The target is a DUF4136 domain-containing protein from Pseudomonadota.

Target sequence: MRQVAGWMALAALLGGCTTANPVRVTRFHLDQPIERGAVAVLPAPGGDPTSLEFQLYARSVGAALAVQGFSAAAAGPYEAVIAITRENRPVGIAQKPVSIGIGGGSFGGGFGGGGSIGFGVGKARQREVYVTQLSVQLRRLPQRDIVWEGRAITEADTRAQAAQPQATADKLARALFTGFPGQSGRTITVP

Starting minibinder: SEEEKERRRKRLLRELKRIYRRHRKTASPKARSFIERVIKLLEEGYQPRSGRLILQRARRLVAQ

In silico complex, binder last:
Amino acid sequence: MRQVAGWMALAALLGGCTTANPVRVTRFHLDQPIERGAVAVLPAPGGDPTSLEFQLYARSVGAALAVQGFSAAAAGPYEAVIAITRENRPVGIAQKPVSIGIGGGSFGGGFGGGGSIGFGVGKARQREVYVTQLSVQLRRLPQRDIVWEGRAITEADTRAQAAQPQATADKLARALFTGFPGQSGRTITVP
Amino acid sequence: SEEEKERRRKRLLRELKRIYRRHRKTASPKARSFIERVIKLLEEGYQPRSGRLILQRARRLVAQ
Repeated sequence: MRQVAGWMALAALLGGCTTANPVRVTRFHLDQPIERGAVAVLPAPGGDPTSLEFQLYARSVGAALAVQGFSAAAAGPYEAVIAITRENRPVGIAQKPVSIGIGGGSFGGGFGGGGSIGFGVGKARQREVYVTQLSVQLRRLPQRDIVWEGRAITEADTRAQAAQPQATADKLARALFTGFPGQSGRTITVP
Repeated sequence: SEEEKERRRKRLLRELKRIYRRHRKTASPKARSFIERVIKLLEEGYQPRSGRLILQRARRLVAQ
């Protein structure tokens, strides 16, 4: 039992390693088959298609769609409309029932507290995280019927490698499409 | 705007609660579970992009 037991304990420790930046994913669809085809990745209304941030996320989303059997293209039977939000949050806020979870990208989703923030005295709480949310709506042309919608949210310390724009975009897009189309209304955590 | 998103979230929440009350006694366990789960998400601050998919699914489930 000597090395077998030791190996199982090591495997349990490795399997128990939680990533520092898990992604929470919530998705909705109608439980209808989603045929694959060409998909144009577009910004949500008010977004700038020439911005570097949009182009970065569009590439990551396009790659994740390709893994699922779509093909990223300038036009096609599908549009993938994306929106990105990011906010800075002091580290101490994550200790209360913060609304940042699956509920949204704002402090205002807080329950009871309404984003009550004790920043006035918490200098040790001046370390910040980016809270980044990627949302995607998949629409079928020509009517633009929404056939699938998903939202992915993660946090990373603003100074960490995981907070770099490319790393964040890749992680959110990959997580968002893990197990596509997913189970409607159920929130999962992707390491 | 943030105000518009909040109005949309509250409107969706009201509509889902109405569907829930109307079908509470007749809806399948699957329908009730889905609607309750989404009501909880919205109360926790989930901001849907539109809500059209959510309502469509809720209505399909309660019509079974």

Every structure and binding outcome here came from computation, and nothing was measured.

## Variant 1

We began with Glu44→Lys and Tyr46→Thr in the binder. Glu44, in helix 2, grazed target Gly103, while Tyr46, in the following loop, lay against target Thr26, Phe28 and Arg151. Predicted affinity decreased sharply, and the starting design remained the running best. No reliable complex emerged, perhaps because threonine was too small to cover the ring's patch.

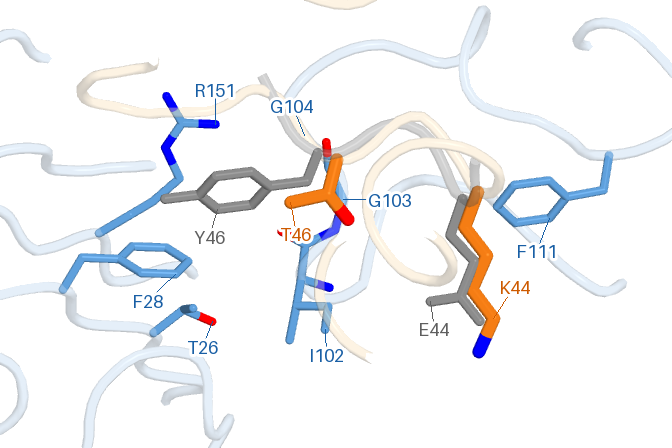
Tyr46→Thr and Glu44→Lys overlaid near target Thr26, Phe28 and Arg151, with old side chains gray, new ones orange and target residues blue. Here and below, any dashes link polar atoms that lie close in one sampled model; only those that persist from model to model count as bonds in the text.

## Variant 2

Next came Leu41→Met and Arg60→Pro. Leu41 brushed target Thr26, Phe28, Gly185 and Thr187; Arg60, in helix 3, touched target Gln32 and hydrogen-bonded to the target's Leu30 backbone. This was expected to be a much weaker binder, and we dropped it. Its placement was uncertain. Proline could not supply that bond and may have bent the helix.

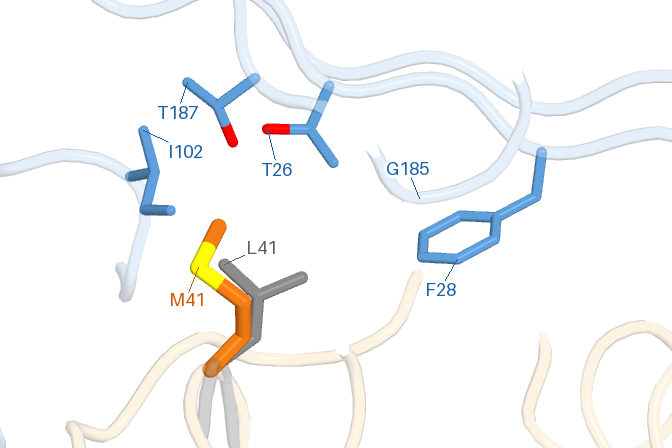
Leu41→Met overlaid near target Thr26, Phe28, Gly185 and Thr187.

## Variant 3

Phe34→Pro and Tyr46→His changed two aromatic residues. Phe34, in helix 2, rested on target Phe28 and Ser184, and Tyr46 also met that phenylalanine. Predicted affinity fell steeply, so neither edit stayed. There was no dependable model to inspect, but a helix-breaking proline or the smaller, more polar histidine could have uncovered target Phe28.

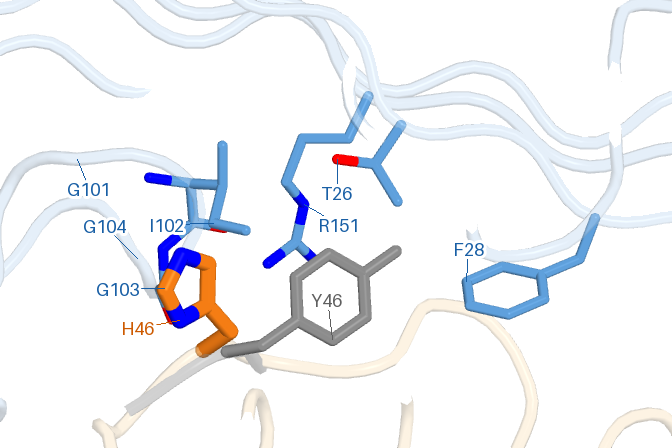
Tyr46→His overlaid near target Thr26, Phe28 and Arg151.

## Variant 4

Here the edits were Lys30→Tyr and Ile54→Leu. Lys30 lightly touched target Asp31, and Ile54, in helix 3, contacted target Phe28. The expected result was a far weaker binder, which we set aside. The binder found no clear position. Losing a positive charge near the aspartate, or shifting the side chain's branch point at 54, might have been responsible.

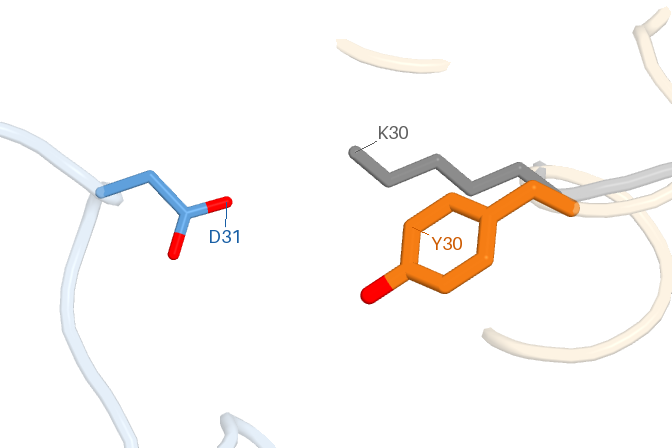
Lys30→Tyr overlaid near target Asp31.

## Variant 5

We then tried Arg22→Glu and Phe34→Tyr. Arg22, in helix 1, had no lasting target contact; Phe34 touched target Phe28 and Ser184. Predicted affinity increased, making this the running best.

Glu22 stayed clear of the target, and Tyr34 kept only the serine contact. Binder Arg49 gained a hydrogen bond to the target's Ser135 backbone, and binder Leu53 reached target Val147. A hydroxyl may have suited the polar edge near the serine, though the contacts did not clearly explain the gain.

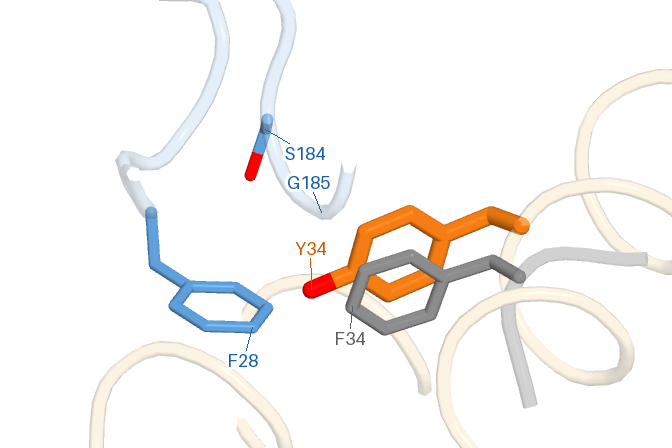
Phe34→Tyr beside target Phe28, Ser184 and Gly185.

## Variant 6

Gln47→Arg and Arg49→Trp both lay in the loop before helix 3. Gln47 skimmed target Arg151. Arg49 hydrogen-bonded to the backbones of target Val81 and Ser135 and touched target Gln137 and Glu149, but sat near the like-charged target Arg139. The variant was expected to be a stronger binder and became the running best.

Arg47 made no consistent contact. Trp49 spread across target Ala44, Val81, Ile82, Ala83, Ser135, Val136, Gln137 and Glu149, keeping a backbone hydrogen bond to the last. Its broad, neutral ring probably buried more surface while removing charge repulsion.

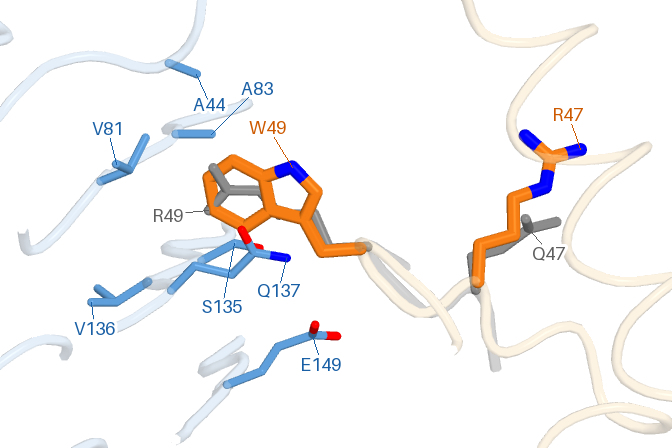
Arg49→Trp and Gln47→Arg with target Ala44, Val81, Ala83, Ser135, Gln137 and Glu149.

## Variant 7

Arg37→Tyr came with Tyr46→Ala. Arg37, in helix 2, hydrogen-bonded to the backbones of target Ser184 and Gly185, close to the positive target Arg186. Tyr46 still covered target Thr26, Phe28 and Arg151. A large decrease in predicted affinity left variant 6 in place. No trustworthy arrangement formed; alanine may have left a hole, or the new tyrosine may have fitted poorly.

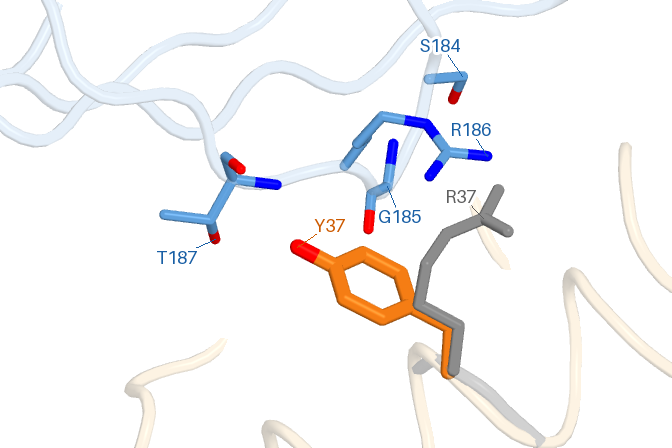
Arg37→Tyr overlaid near target Ser184, Gly185 and Arg186.

## Variant 8

Ile54→Val and Arg57→Gln shortened two side chains in helix 3. Ile54 touched target Phe28, and Arg57 formed a salt bridge with target Asp31. Predicted affinity rose, and we carried both edits forward.

Val54 kept its contact, while Gln57 hydrogen-bonded to the aspartate and leaned on target Leu30. Binder Lys30 now supplied a salt bridge to target Asp31, and binder Tyr34 regained target Phe28, although binder Leu53 lost target Val147. The smaller residues perhaps let the helices settle more comfortably.

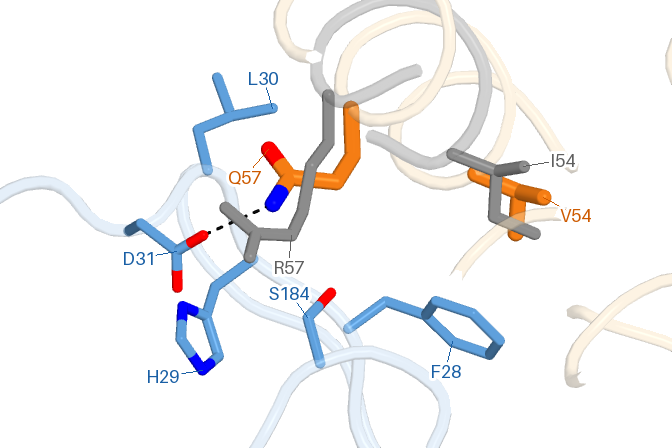
Arg57→Gln and Ile54→Val beside target Phe28, Leu30 and Asp31.

## Variant 9

Arg37→Tyr returned, this time with Tyr46→Arg. The old arginine bonded to the target backbone at Ser184 and Gly185, and the old tyrosine met target Thr26, Phe28 and Arg151. We rejected the variant, as it was expected to bind far more weakly. Docking was unresolved. Arg46 might have repelled target Arg151, but Tyr37 remained a suspect too.

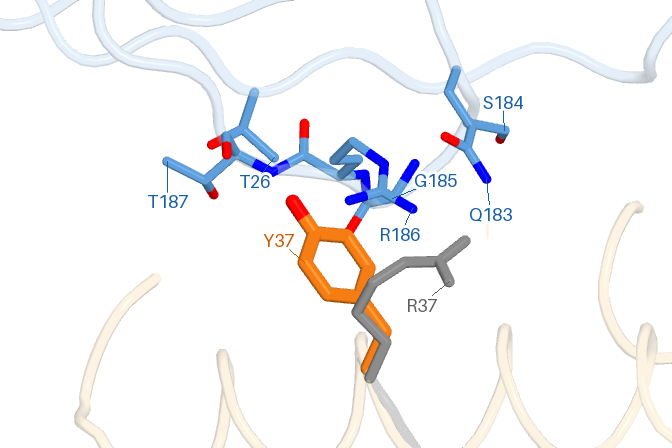
Arg37→Tyr overlaid near target Ser184, Gly185, Arg186 and Thr187.

## Variant 10

Trp49→Glu and Leu53→Tyr followed. Trp49 covered the target strands around Val81 and Val136, and Leu53 nestled among target Phe28, His29, Leu30, Ile146, Trp148 and Glu149. Predicted affinity dropped greatly, and variant 8 stood. No convincing complex appeared. Glutamate would have put a negative charge near target Glu149, and tyrosine may have overfilled the leucine's site.

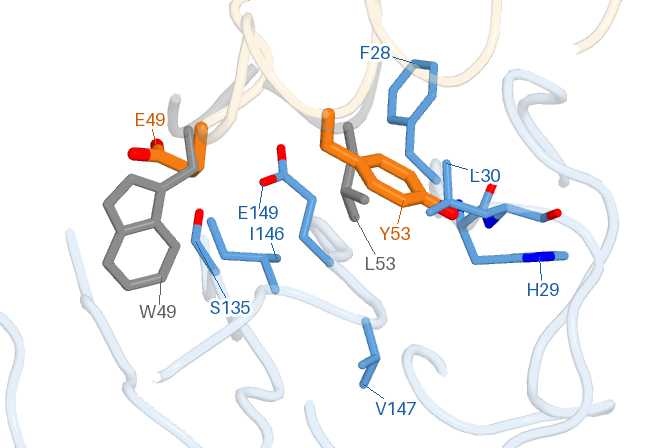
Trp49→Glu and Leu53→Tyr overlaid near target Phe28, Leu30, Ile146 and Glu149.

## Variant 11

Tyr46→Trp was paired with Pro48→Arg. Tyr46 lay on target Thr26, Phe28 and Arg151, whereas Pro48 only grazed target Glu149. The pair was expected to give a much weaker binder and was discarded.

Trp46 lost the phenylalanine contact, and Arg48 touched no more than the proline had. Binder Trp49 lost its backbone hydrogen bond to target Glu149, and binder Arg37 its bond to target Gly185. A larger ring, or a loop loosened without proline, may have disturbed the fit.

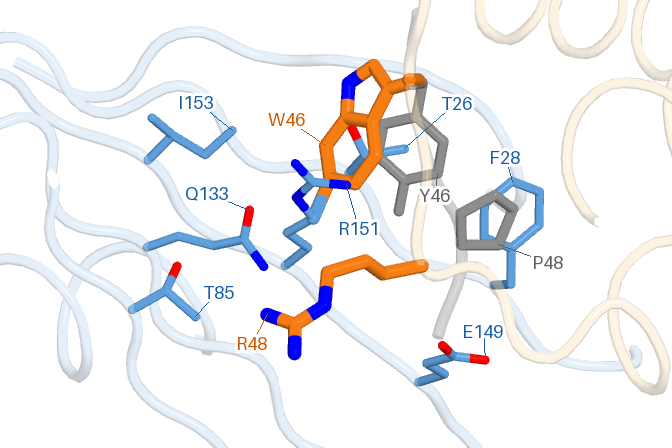
Tyr46→Trp and Pro48→Arg near target Thr26, Phe28, Glu149 and Arg151.

## Variant 12

Tyr34→Trp and Gln56→Phe added bulk. Tyr34 contacted target Phe28 and Ser184, and Gln56 brushed target Leu30. Predicted affinity decreased, so the running best was unchanged.

Trp34 kept the phenylalanine and hydrogen-bonded to the serine's backbone, while Phe56 pressed against the leucine. However, binder Lys30 lost its salt bridge to target Asp31, and binder Leu53 left target Trp148. The bigger rings possibly displaced their neighbors.

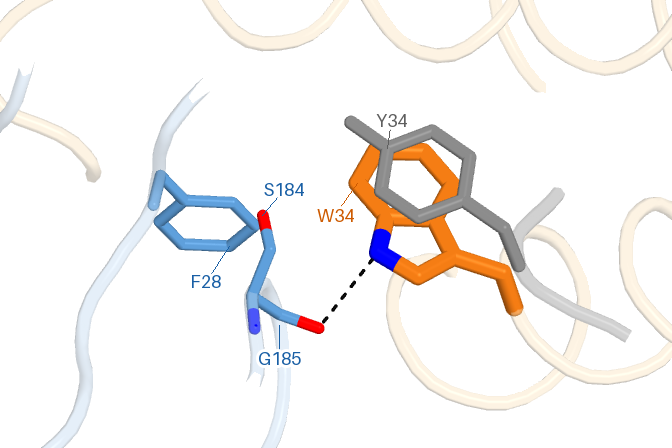
Tyr34→Trp beside target Phe28, Ser184 and Gly185.

## Variant 13

Next were Tyr34→Ser and Arg60→Glu. Tyr34 sat against target Phe28 and Ser184; Arg60 bonded to the target's Leu30 backbone and now paired with target Asp31. A far weaker binder was predicted, and we kept neither edit. The complex was poorly defined, plausibly because serine lacked the ring's surface and glutamate repelled the aspartate.

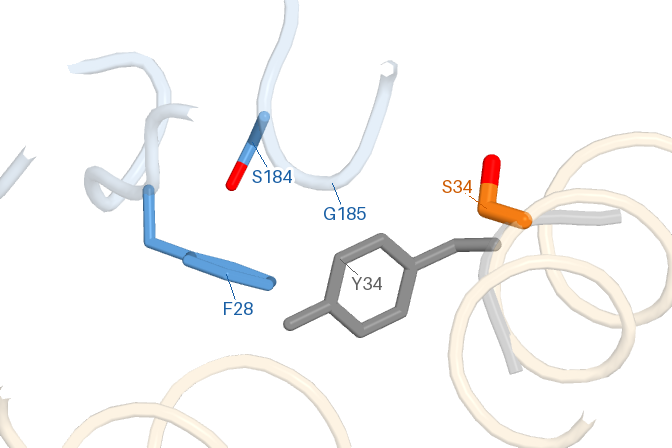
Tyr34→Ser overlaid near target Phe28, Ser184 and Gly185.

## Variant 14

Leu53→Val and Arg60→Tyr altered helix 3. Leu53 bridged target residues around Phe28 and Trp148, and Arg60 engaged target Leu30 and Asp31. Predicted affinity went down, leaving variant 8 ahead.

Val53 no longer reached target Trp148 or Glu149, and Tyr60 merely skimmed target Gln32. Binder Leu41 gained contact with target Gly185, but that apparently did not offset the shorter reach and lost polar bonds.

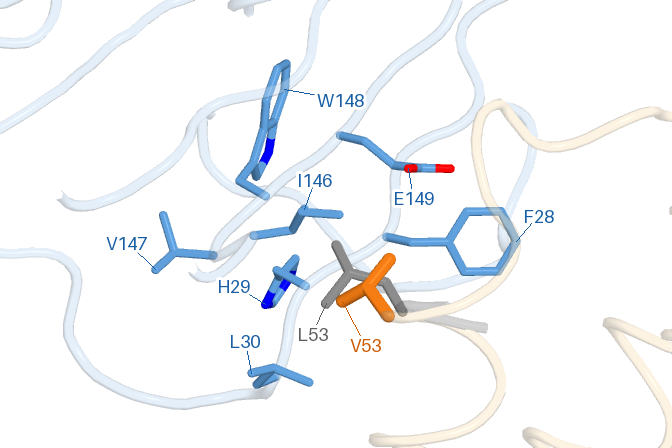
Leu53→Val among target Phe28, Leu30, Ile146, Trp148 and Glu149.

## Variant 15

Arg37→Asn and Glu44→Asp both sat in helix 2. Arg37 bonded to the target's Ser184 and Gly185 backbones beside target Arg186; Glu44 had no persistent contact. This was expected to be a stronger binder, and it took over as the running best.

Asn37 touched target Arg186 without those hydrogen bonds, and Asp44 stayed off the target. Relieving charge repulsion with a compact residue may have outweighed the lost bonds.

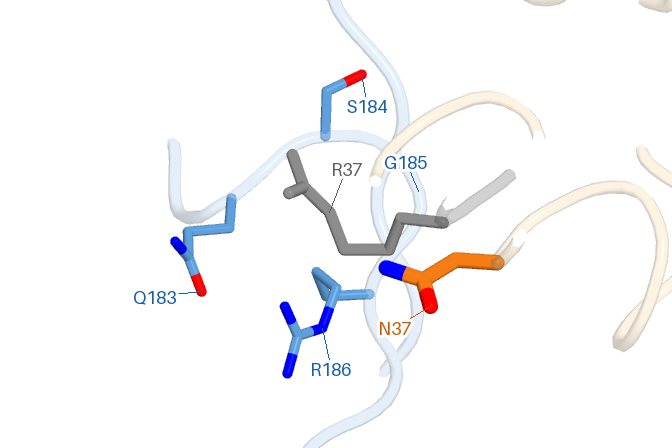
Arg37→Asn beside target Ser184, Gly185 and Arg186.

## Variant 16

We then made Ser33→Ala and Tyr34→Leu. Ser33 grazed target Arg186, and Tyr34 rested on target Phe28, Ser184 and Gly185. Predicted affinity decreased substantially, and we stayed with variant 15.

Ala33 lost touch with the target, and Leu34 only brushed the serine. Binder Asn37 left target Arg186, while binder Gln57 switched its hydrogen bond from target Asp31 to target Ser184. Leucine probably could not span the surface that a flat ring had covered.

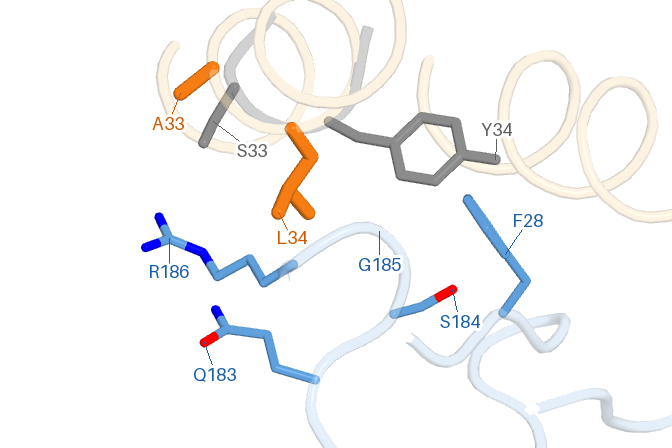
Tyr34→Leu and Ser33→Ala near target Phe28, Ser184 and Arg186.

## Variant 17

Val54→Thr came with Gln57→Met. Val54 contacted target Phe28, while Gln57 touched target Leu30 and hydrogen-bonded to target Asp31. The variant was expected to be a weaker binder and was not kept.

Thr54 and Met57 touched the same partners, but the hydrogen bond disappeared. So did binder Ser50's backbone bond to target Glu149 and binder Gln56's contact with target Leu30. A hydroxyl against an aromatic ring and a nonpolar group beside an acid may both have been poor matches.

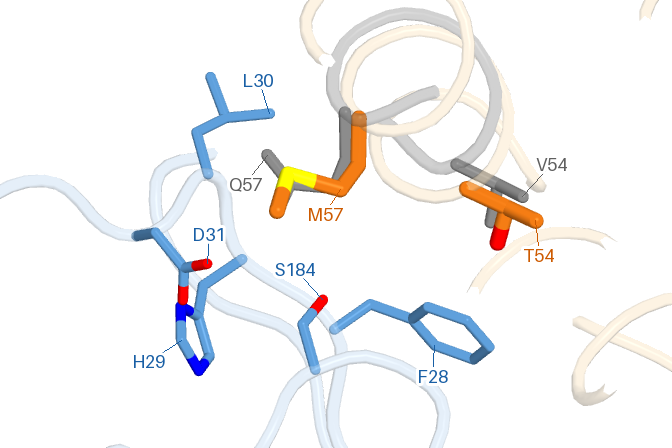
Gln57→Met and Val54→Thr beside target Phe28, Leu30 and Asp31.

## What the predictions favored

Variant 15 was the overall best, expected to be a far stronger binder than the start, with a confidently modelled interface. It carried Arg22→Glu, Phe34→Tyr, Arg37→Asn, Glu44→Asp, Gln47→Arg, Arg49→Trp, Ile54→Val and Arg57→Gln.

Final sequence: SEEEKERRRKRLLRELKRIYREHRKTASPKARSYIENVIKLLEDGYRPWSGRLVLQQARRLVAQ

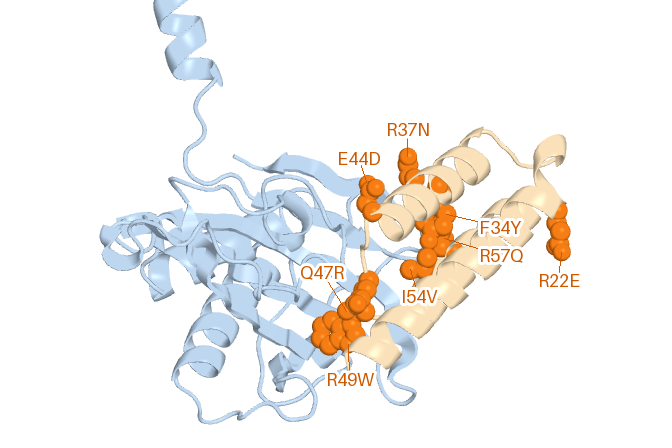
The final complex, with the target pale blue, the binder pale orange and changed side chains as orange spheres.

Because edits came in pairs, individual preferences remained inferences. The predictions favored surrounding target Phe28 with tyrosines at binder positions 34 and 46, leucine at 53 and small nonpolar valines at 38 and 54. They also favored tryptophan at binder position 49, lying across the target strands, with the binder's loop backbone bonded to target Glu149 and Arg151.

At the edges, they favored binder Lys30 and Gln57 facing target Asp31, binder Arg60 bonding to the target's Leu30 backbone, and a compact, neutral binder residue at 37 beside target Arg186. The binder changes to avoid were replacing Tyr46, moving away from a tyrosine-sized ring at 34, resizing Leu53, putting proline in the contacting helices, and bringing like charges together across the interface.